A methionine on one of the target's helices sat at the heart of this site, with hydrophobic side chains from both VH and VL gathered around it. The target was a putative host cell surface-exposed lipoprotein from Bacillota containing an Ltp-like HTH region (the sequence may be just one domain), and the binder was an antibody Fv. All structures and binding outcomes here were computed, and none came from an assay.

Target sequence: MIKGQQYAERMYMSERGVYDQLVSEYGENFPEEAAQYAIENIKADYNKNALEKAKTYQSRMSMSRDSIWEQLVSEHGENFTEEQANFALENLPN

Starting Fv: VH: EVQLVQSGAEVKKPGASVKVSCKASGYDKNGNSMHWVRQAPGQGLEWIGGILLTVRSTVYRRKFQGRVTMTADTSTSTVYMELSSLRSEDTAVYYCARDIGAAGQLVWGQGTLVTVSS VL: DVQVTQSPSSLSASVGDRVTITCRSSQSLDEDYALYTFSWYLHKPGKAPQLLIYEASQRASGVPDRFSGSGSGTDFTLTISSLQPEDFATYYCMQIDLLFITFGQGTKVEIK

Predicted complex (target, then binder):
């Protein structure tokens, strides 16, 4: 649980991204039930996390808005929901 | 288990280009970026650049900007690095490396020796 | 560009010695986030780099507990509590933030 909260809060990860990190044998290697319990108890603003990632992609990598959206929602990218990615782009500075 | 297999050693003349391939095999449920790192004789590890595999966006270390191109072919799970206008100081072992799990956890290819000599 | 200054550049030590290597980053990140950006690698000639420590202090799978990492803000340390014959190698710290990677200059650990 502490690791999951840290990933969400300090690494700006998506909920699914935190789950995947917790269960991965290259990550924390938790049982799926423990990882599911952990993400259900995390207090995080995943809209804010998506926005922070989008800002970083824009400013540090000069990515287009379309590429940012695709990276945010992609299963192998950031794995945010479409709603969270849309929130991020709506609030992203020009 | 993720494994990265690189193309074989290359010998090039100054002014030429080299294209090194890196093929991923095995299951990888994490990891969205591939990096290229080199080590010249007697020198440390030097990051060249990276590519986001999903969107194929690239960043290159400033030193290599304009001479390096990284591309990815998802149908073959292969990433390429092409370095142009080669000089003798480009002689090095070139590694590909892929993110897995937490940041800073990289899986490395076996390395590709590129020798630039006249 | 981010710079990571690693020291010492080389050292000579005997088996059983305690070895300490430090890195300092020019990048001023949030102190808590910075911990997740830092890792340590061991590199021997003819082999790919081997991960020792990730997230500043977490030992990678199969890494002996004589290896430990710590850090705060911009300053990070690798400690080998009791040097073994197989530990003679070059050590690198690495900072990764998003897609950008910066290595320290390396520390060559040689047998005395």
């Amino acid at each position: 649980m502490i690791k999951g909260q840290q990933y969400a809060e300090r690494m700006y990860m998506s909920e699914r991204g935190v789950y995947d990190q917790l269960v991965s044998e290259y990550g924390e290697n938790f049982p799926e039930e423990a990882a599911q319990y952990a993400i259900e108890n995390i207090k995080a603003d995943y809209n804010k996390n998506a926005l922070e990632k989008a800002k970083t992609y824009q400013s540090r990598m000069s990515m287009s808005r379309d590429s940012i959206w695709e990276q945010l929602v992609s299963e192998h990218g950031e794995n945010f929901t479409e709603e969270q990615a849309n929130f991020a782009l709506e609030n992203l500075p020009n | 288990e993720v494994q990265l297999v690189q193309s074989g050693a290359e010998v090039k003349k100054p002014g030429a280009s080299v294209k090194v391939s890196c093929k991923a095999s095995g299951y990888d449920k994490n990891g969205n970026s591939m990096h290229w790192v080199r080590q010249a004789p007697g020198q440390g590890l030097e990051w060249i650049g990276g590519i986001l595999l999903t969107v194929r966006s690239t960043v290159y270390r400033r030193k290599f900007q304009g001479r390096v191109t990284m591309t990815a072919d998802t149908s073959t799970s292969t990433v390429y690095m092409e370095l142009s206008s080669l000089r003798s100081e480009d002689t090095a072992v070139y590694y590909c490396a892929r993110d897995i799990g937490a940041a800073g956890q990289l899986v490395w290819g076996q390395g590709t020796l590129v020798t630039v000599s006249s | 560009d981010v710079q990571v200054t690693q020291s010492p550049s080389s050292l000579s030590a005997s088996v059983g010695d305690r070895v300490t290597i430090t890195c300092r980053s020019s990048q001023s990140l949030d102190e808590d986030y910075a911990l997740y950006t830092f890792s340590w690698y061991l590199h021997k000639p003819g082999k790919a780099p081997q991960l020792l420590i990730y997230e500043a202090s977490q030992r990678a799978s199969g890494v002996p507990d004589r290896f430990s990492g710590s850090g705060s803000g911009t300053d990070f340390t690798l400690t080998i509590s009791s040097l073994q014959p197989e530990d003679f190698a070059t050590y690198y710290c690495m900072q990764i933030d998003l897609l950008f990677i910066t290595f320290g200059q390396g520390t060559k650990v040689e047998i005395k």

Numbering is sequential along each chain. Binder residues carry a VH or VL label, and unlabelled residues are the target's. Each mutant was built on and compared with the working design, the best one so far.

## Mutant 1: VH V55Y

VH Val55, in CDR-H2, rested against the helical residues Glu70 and Gln71. Tyrosine here was predicted to weaken binding greatly and was dropped. No reliable pose emerged, so crowding of the helix by the ring was only a guess.

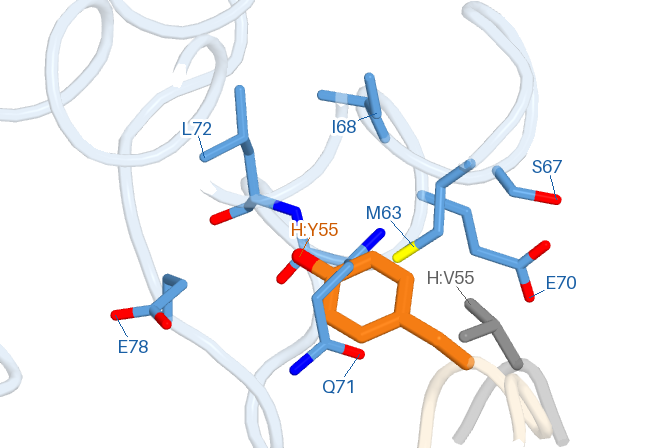
VH V55Y laid onto the earlier pose near Glu70 and Gln71, with the old side chain gray, the new one orange and target residues blue. Dashes in these pictures mark polar contacts in a single prediction; the text goes by what most predictions agree on, which may be fewer bonds.

## Mutant 2: VH V55K and VL Y36E

The same valine became lysine, while glutamate replaced VL Tyr36, which hydrogen-bonded to Gln6 and touched Tyr7 and Met11 from CDR-L1. Predicted binding was far weaker, and both were discarded. The complex could not be modelled confidently, but either new charge might have disrupted nonpolar packing.

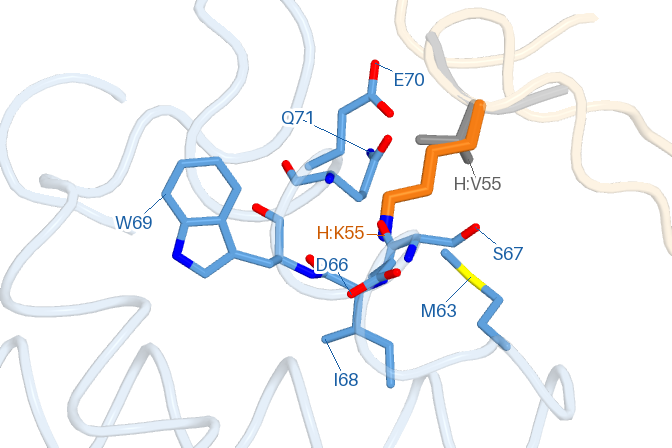
VH V55K laid onto the earlier pose near Ser67, Glu70 and Gln71.

## Mutant 3: VL D97W

In CDR-L3, VL Asp97 formed a salt bridge with Arg60. Tryptophan left predicted binding about the same, so aspartate stayed. The ring lay against Arg60, perhaps making up in packing for the lost charge pair.

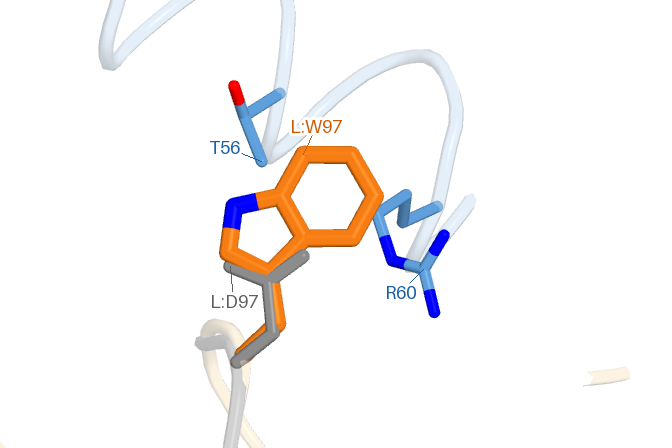
VL D97W beside Thr56 and Arg60.

## Mutant 4: VL D32E

VL Asp32, in CDR-L1, leaned on Arg10 and formed a salt bridge with it. Lengthening it to glutamate was computed to be neutral and was not kept. Packing survived without the bridge, whose loss may have been offset by a new hydrogen bond from the VH Val2 backbone to Tyr26.

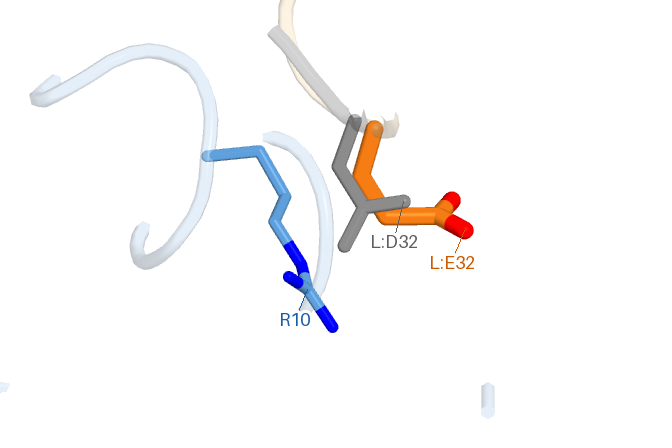
VL D32E beside Arg10.

## Mutant 5: VH T54V

VH Thr54, in CDR-H2, only grazed Glu70, Gln71, Ser74, His76 and Gly77. Valine was predicted to strengthen binding and entered the working design.

It settled against Glu70, Ser74 and His76, suggesting that a methyl suited this helix-loop junction better than a hydroxyl. Shifts elsewhere may also have mattered: VH Val2 engaged Tyr26, while VH Asn32 lost its hydrogen bond to Gln71.

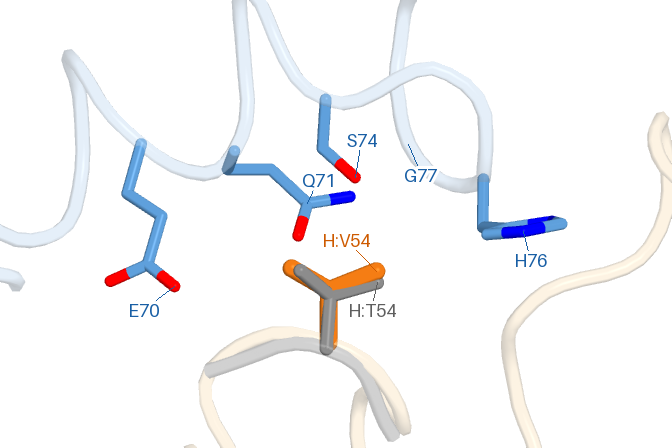
VH T54V among Glu70, Ser74 and His76.

## Mutant 6: VH V55Y and VL Y54H

Tyrosine again replaced VH Val55, now touching Ser67, Glu70 and Gln71, and histidine replaced VL Tyr54, a framework residue without steady target contact. The pair was computed to be strongly unfavorable and was dropped. VH Tyr55 hydrogen-bonded to Ser67 but lost Gln71. Given mutant 1, it was the likely culprit.

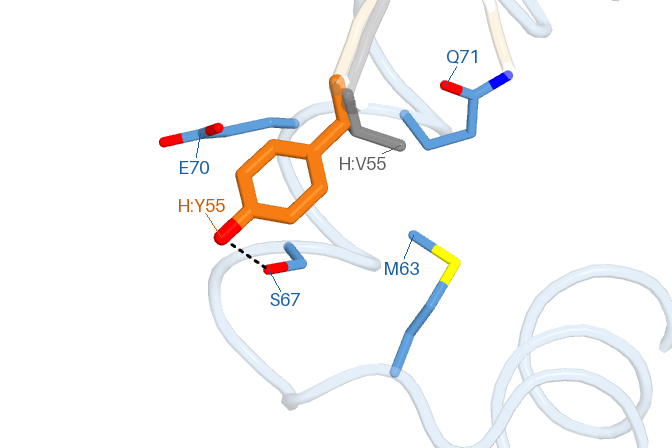
VH V55Y near Met63, Ser67, Glu70 and Gln71.

## Mutant 7: VL D97P

Proline took the place of VL Asp97, the salt-bridge partner of Arg60. Predicted binding hardly moved, and aspartate remained. The proline's backbone hydrogen-bonded to Arg60, possibly compensating for the bridge, while VL Leu98 lost contact with Met61.

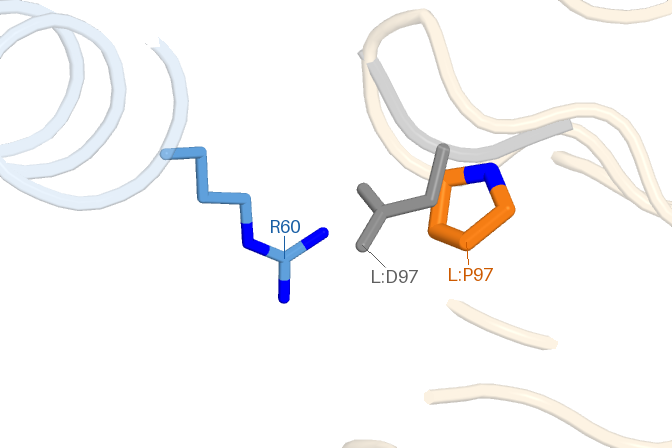
VL D97P beside Arg60.

## Mutant 8: VL L98G

VL Leu98, in CDR-L3, lay across Thr56, Tyr57, Arg60 and Met61. Cutting it back to glycine made little difference to predicted binding, and leucine was retained. Glycine made no lasting contact, although VH Asn32 regained Gly77. The leucine apparently contributed less than its contacts implied.

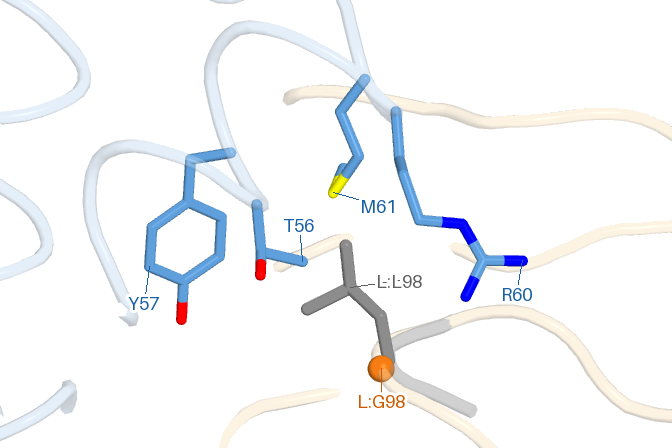
VL L98G facing Thr56, Tyr57, Arg60 and Met61.

## Mutant 9: VH L52N

From CDR-H2, VH Leu52 nestled against Tyr57, Met61 and Met63. Asparagine was predicted to weaken binding and was rejected. It traded that packing for a hydrogen bond to Gln71, while VH Ser57 lost Met63 and VH Val59 lost Met61. A polar amide was probably poor cover for this hydrophobic patch.

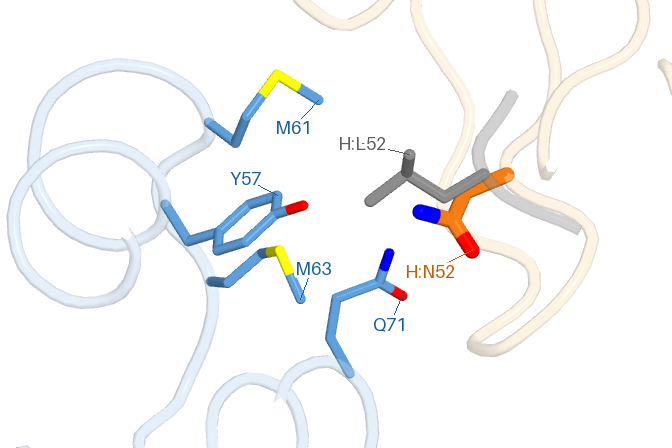
VH L52N among Tyr57, Met61, Met63 and Gln71.

## Mutant 10: VH V55Q

Glutamine was placed where VH Val55 met Ser67, Glu70 and Gln71. Predicted binding was much weaker, so valine stayed. Glutamine hydrogen-bonded to Ser67 and Glu70 and reached Met63, but lost Gln71. Together with the tyrosine and lysine mutants, this suggested that a compact nonpolar fit mattered more here than added hydrogen bonds.

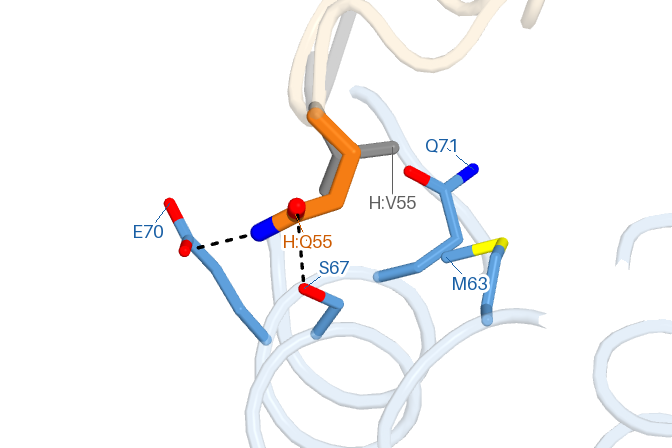
VH V55Q near Met63, Ser67, Glu70 and Gln71.

## Mutant 11: VL Y33Q

VL Tyr33, in CDR-L1, rested on Met11. The mutation to glutamine was computed to be favorable and was carried forward. Glutamine only brushed Arg10 and Tyr12, so the contacts did not explain the gain.

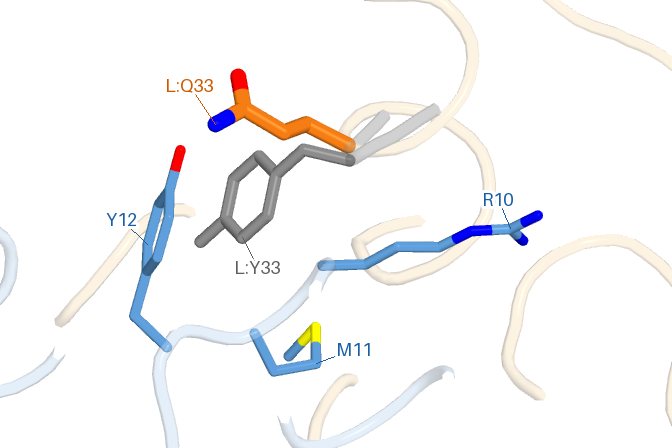
VL Y33Q near Arg10, Met11 and Tyr12.

## Mutant 12: VH A102Y

In CDR-H3, VH Ala102 touched Tyr7 and Gln21, and its backbone hydrogen-bonded to Gln21. With tyrosine, predicted binding was similar, and alanine was kept. The larger residue met Met13 and hydrogen-bonded to Glu78 instead, seemingly an even exchange.

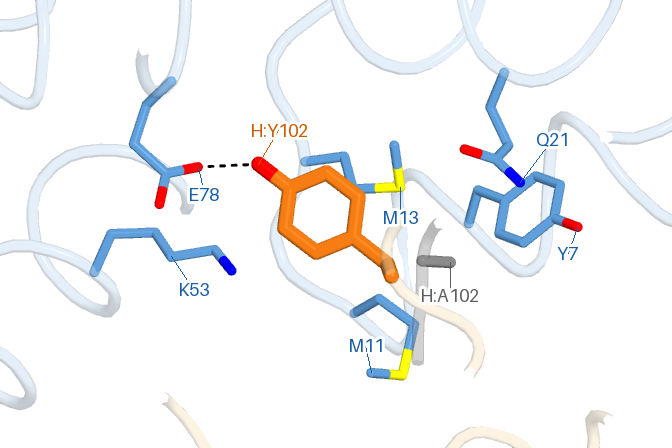
VH A102Y with Tyr7, Met13, Gln21 and Glu78.

## Mutant 13: VL Q33W

VL Gln33, in light contact with Arg10 and Tyr12, became tryptophan. This was computed to be neutral, leaving glutamine in place. The indole leaned on Tyr12, and its being tolerated argued against bulk alone as the original tyrosine's drawback.

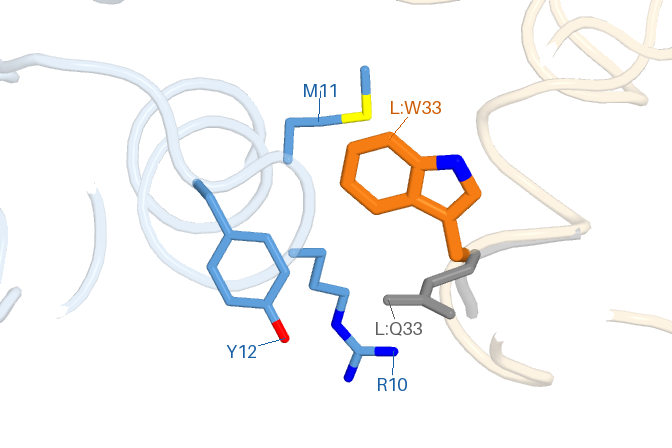
VL Q33W near Arg10, Met11 and Tyr12.

## Mutant 14: VH D28T and VL Y36L

VH Asp28, in CDR-H1, hydrogen-bonded to Ser24 and touched Tyr26, while VL Tyr36 hydrogen-bonded to Gln6 and lay against Arg10 and Met11. Replacing them with threonine and leucine, respectively, was predicted to strengthen binding, and both joined the working design.

VH Thr28 merely skimmed Ser24 and Tyr26. VL Leu36 gave up Gln6 but kept Arg10 and Met11, and VL Thr37 gained Met11. Closer packing around that methionine may have helped, as might removing a negative charge near the acidic loop carrying Glu25. Neither mutation was tested alone, so neither could take the credit.

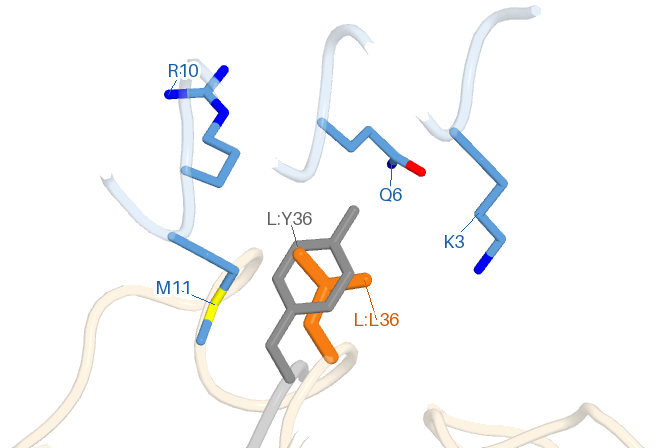
VL Y36L beside Gln6, Arg10 and Met11.

## Mutant 15: VL D30I

VL Asp30, in CDR-L1, had no persistent target contact. Isoleucine left predicted binding essentially unchanged and was not adopted. It just reached Tyr12, probably too lightly to matter.

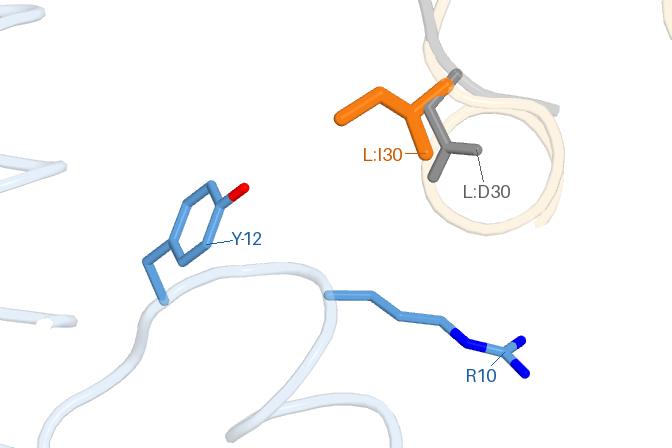
VL D30I near Arg10 and Tyr12.

## Mutant 16: VL Y54W

The framework residue VL Tyr54 scarcely reached Gly27. Tryptophan was computed to be neither favorable nor unfavorable, so tyrosine stayed. The bigger ring sat against Gly27, a contact that apparently added little.

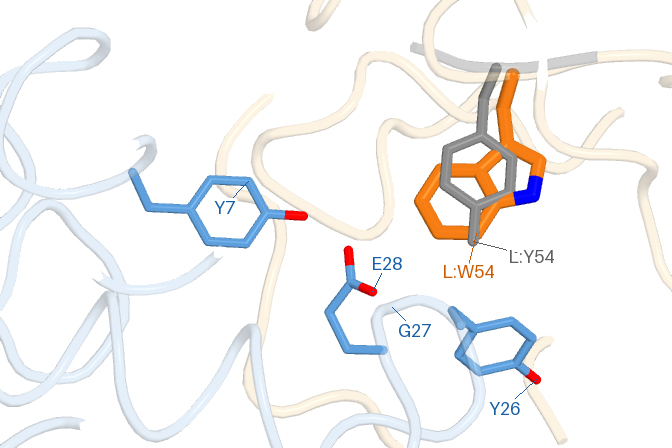
VL Y54W near Tyr26, Gly27 and Glu28.

## Mutant 17: VL Q33K

In the working design, VL Gln33 now hydrogen-bonded to the backbone of Arg10. Predicted binding held steady with lysine, which was not kept. It lay against Met11 instead, suggesting that the hydrogen bond was replaceable.

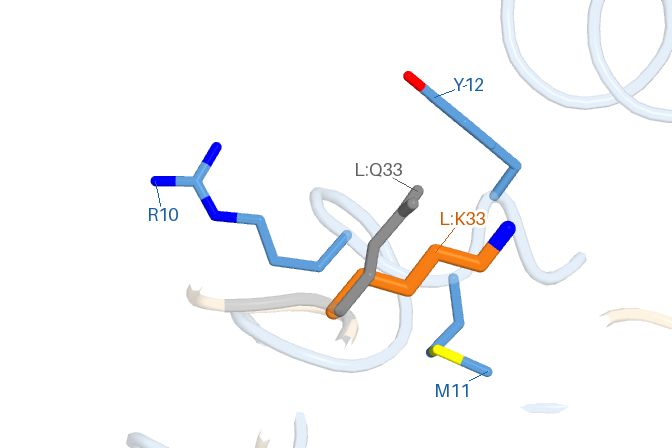
VL Q33K near Arg10, Met11 and Tyr12.

## What the predictions favored

The best design was mutant 14, carrying VH D28T, VH T54V, VL Y33Q and VL Y36L. Its interface was modelled with confidence, and its predicted binding was far stronger than that of the starting Fv.

Final Fv: VH: EVQLVQSGAEVKKPGASVKVSCKASGYTKNGNSMHWVRQAPGQGLEWIGGILLVVRSTVYRRKFQGRVTMTADTSTSTVYMELSSLRSEDTAVYYCARDIGAAGQLVWGQGTLVTVSS VL: DVQVTQSPSSLSASVGDRVTITCRSSQSLDEDQALLTFSWYLHKPGKAPQLLIYEASQRASGVPDRFSGSGSGTDFTLTISSLQPEDFATYYCMQIDLLFITFGQGTKVEIK

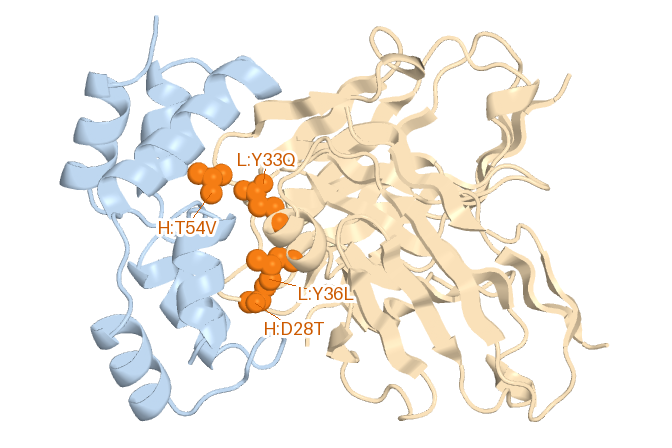
The whole final complex, with the target pale blue, the binder pale orange and side chains that differ from the start as orange spheres.

The clearest preference was for aliphatic side chains in CDR-H2: leucine at VH 52 against Tyr57, Met61 and Met63, valine at VH 54 against Glu70, Ser74 and His76, and valine at VH 55 against Ser67, Glu70 and Gln71. Near Arg10 and Met11, the predictions favored glutamine over tyrosine at VL 33, with tryptophan or lysine doing about as well as glutamine. Leucine at VL 36 was favored in combination with threonine at VH 28.

VH Ile100 and VH Gln105 met Tyr26, and VL Glu55 paired with Lys3, but their importance went untested. The salt bridges from VL 32 and VL 97 and the side chain of VL Leu98 each appeared dispensable, and larger rings at VH 102 or VL 54 brought no predicted gain. The changes to avoid were a polar residue such as asparagine at VH 52 and, above all, a long or bulky one at VH 55, even when it offered new hydrogen bonds.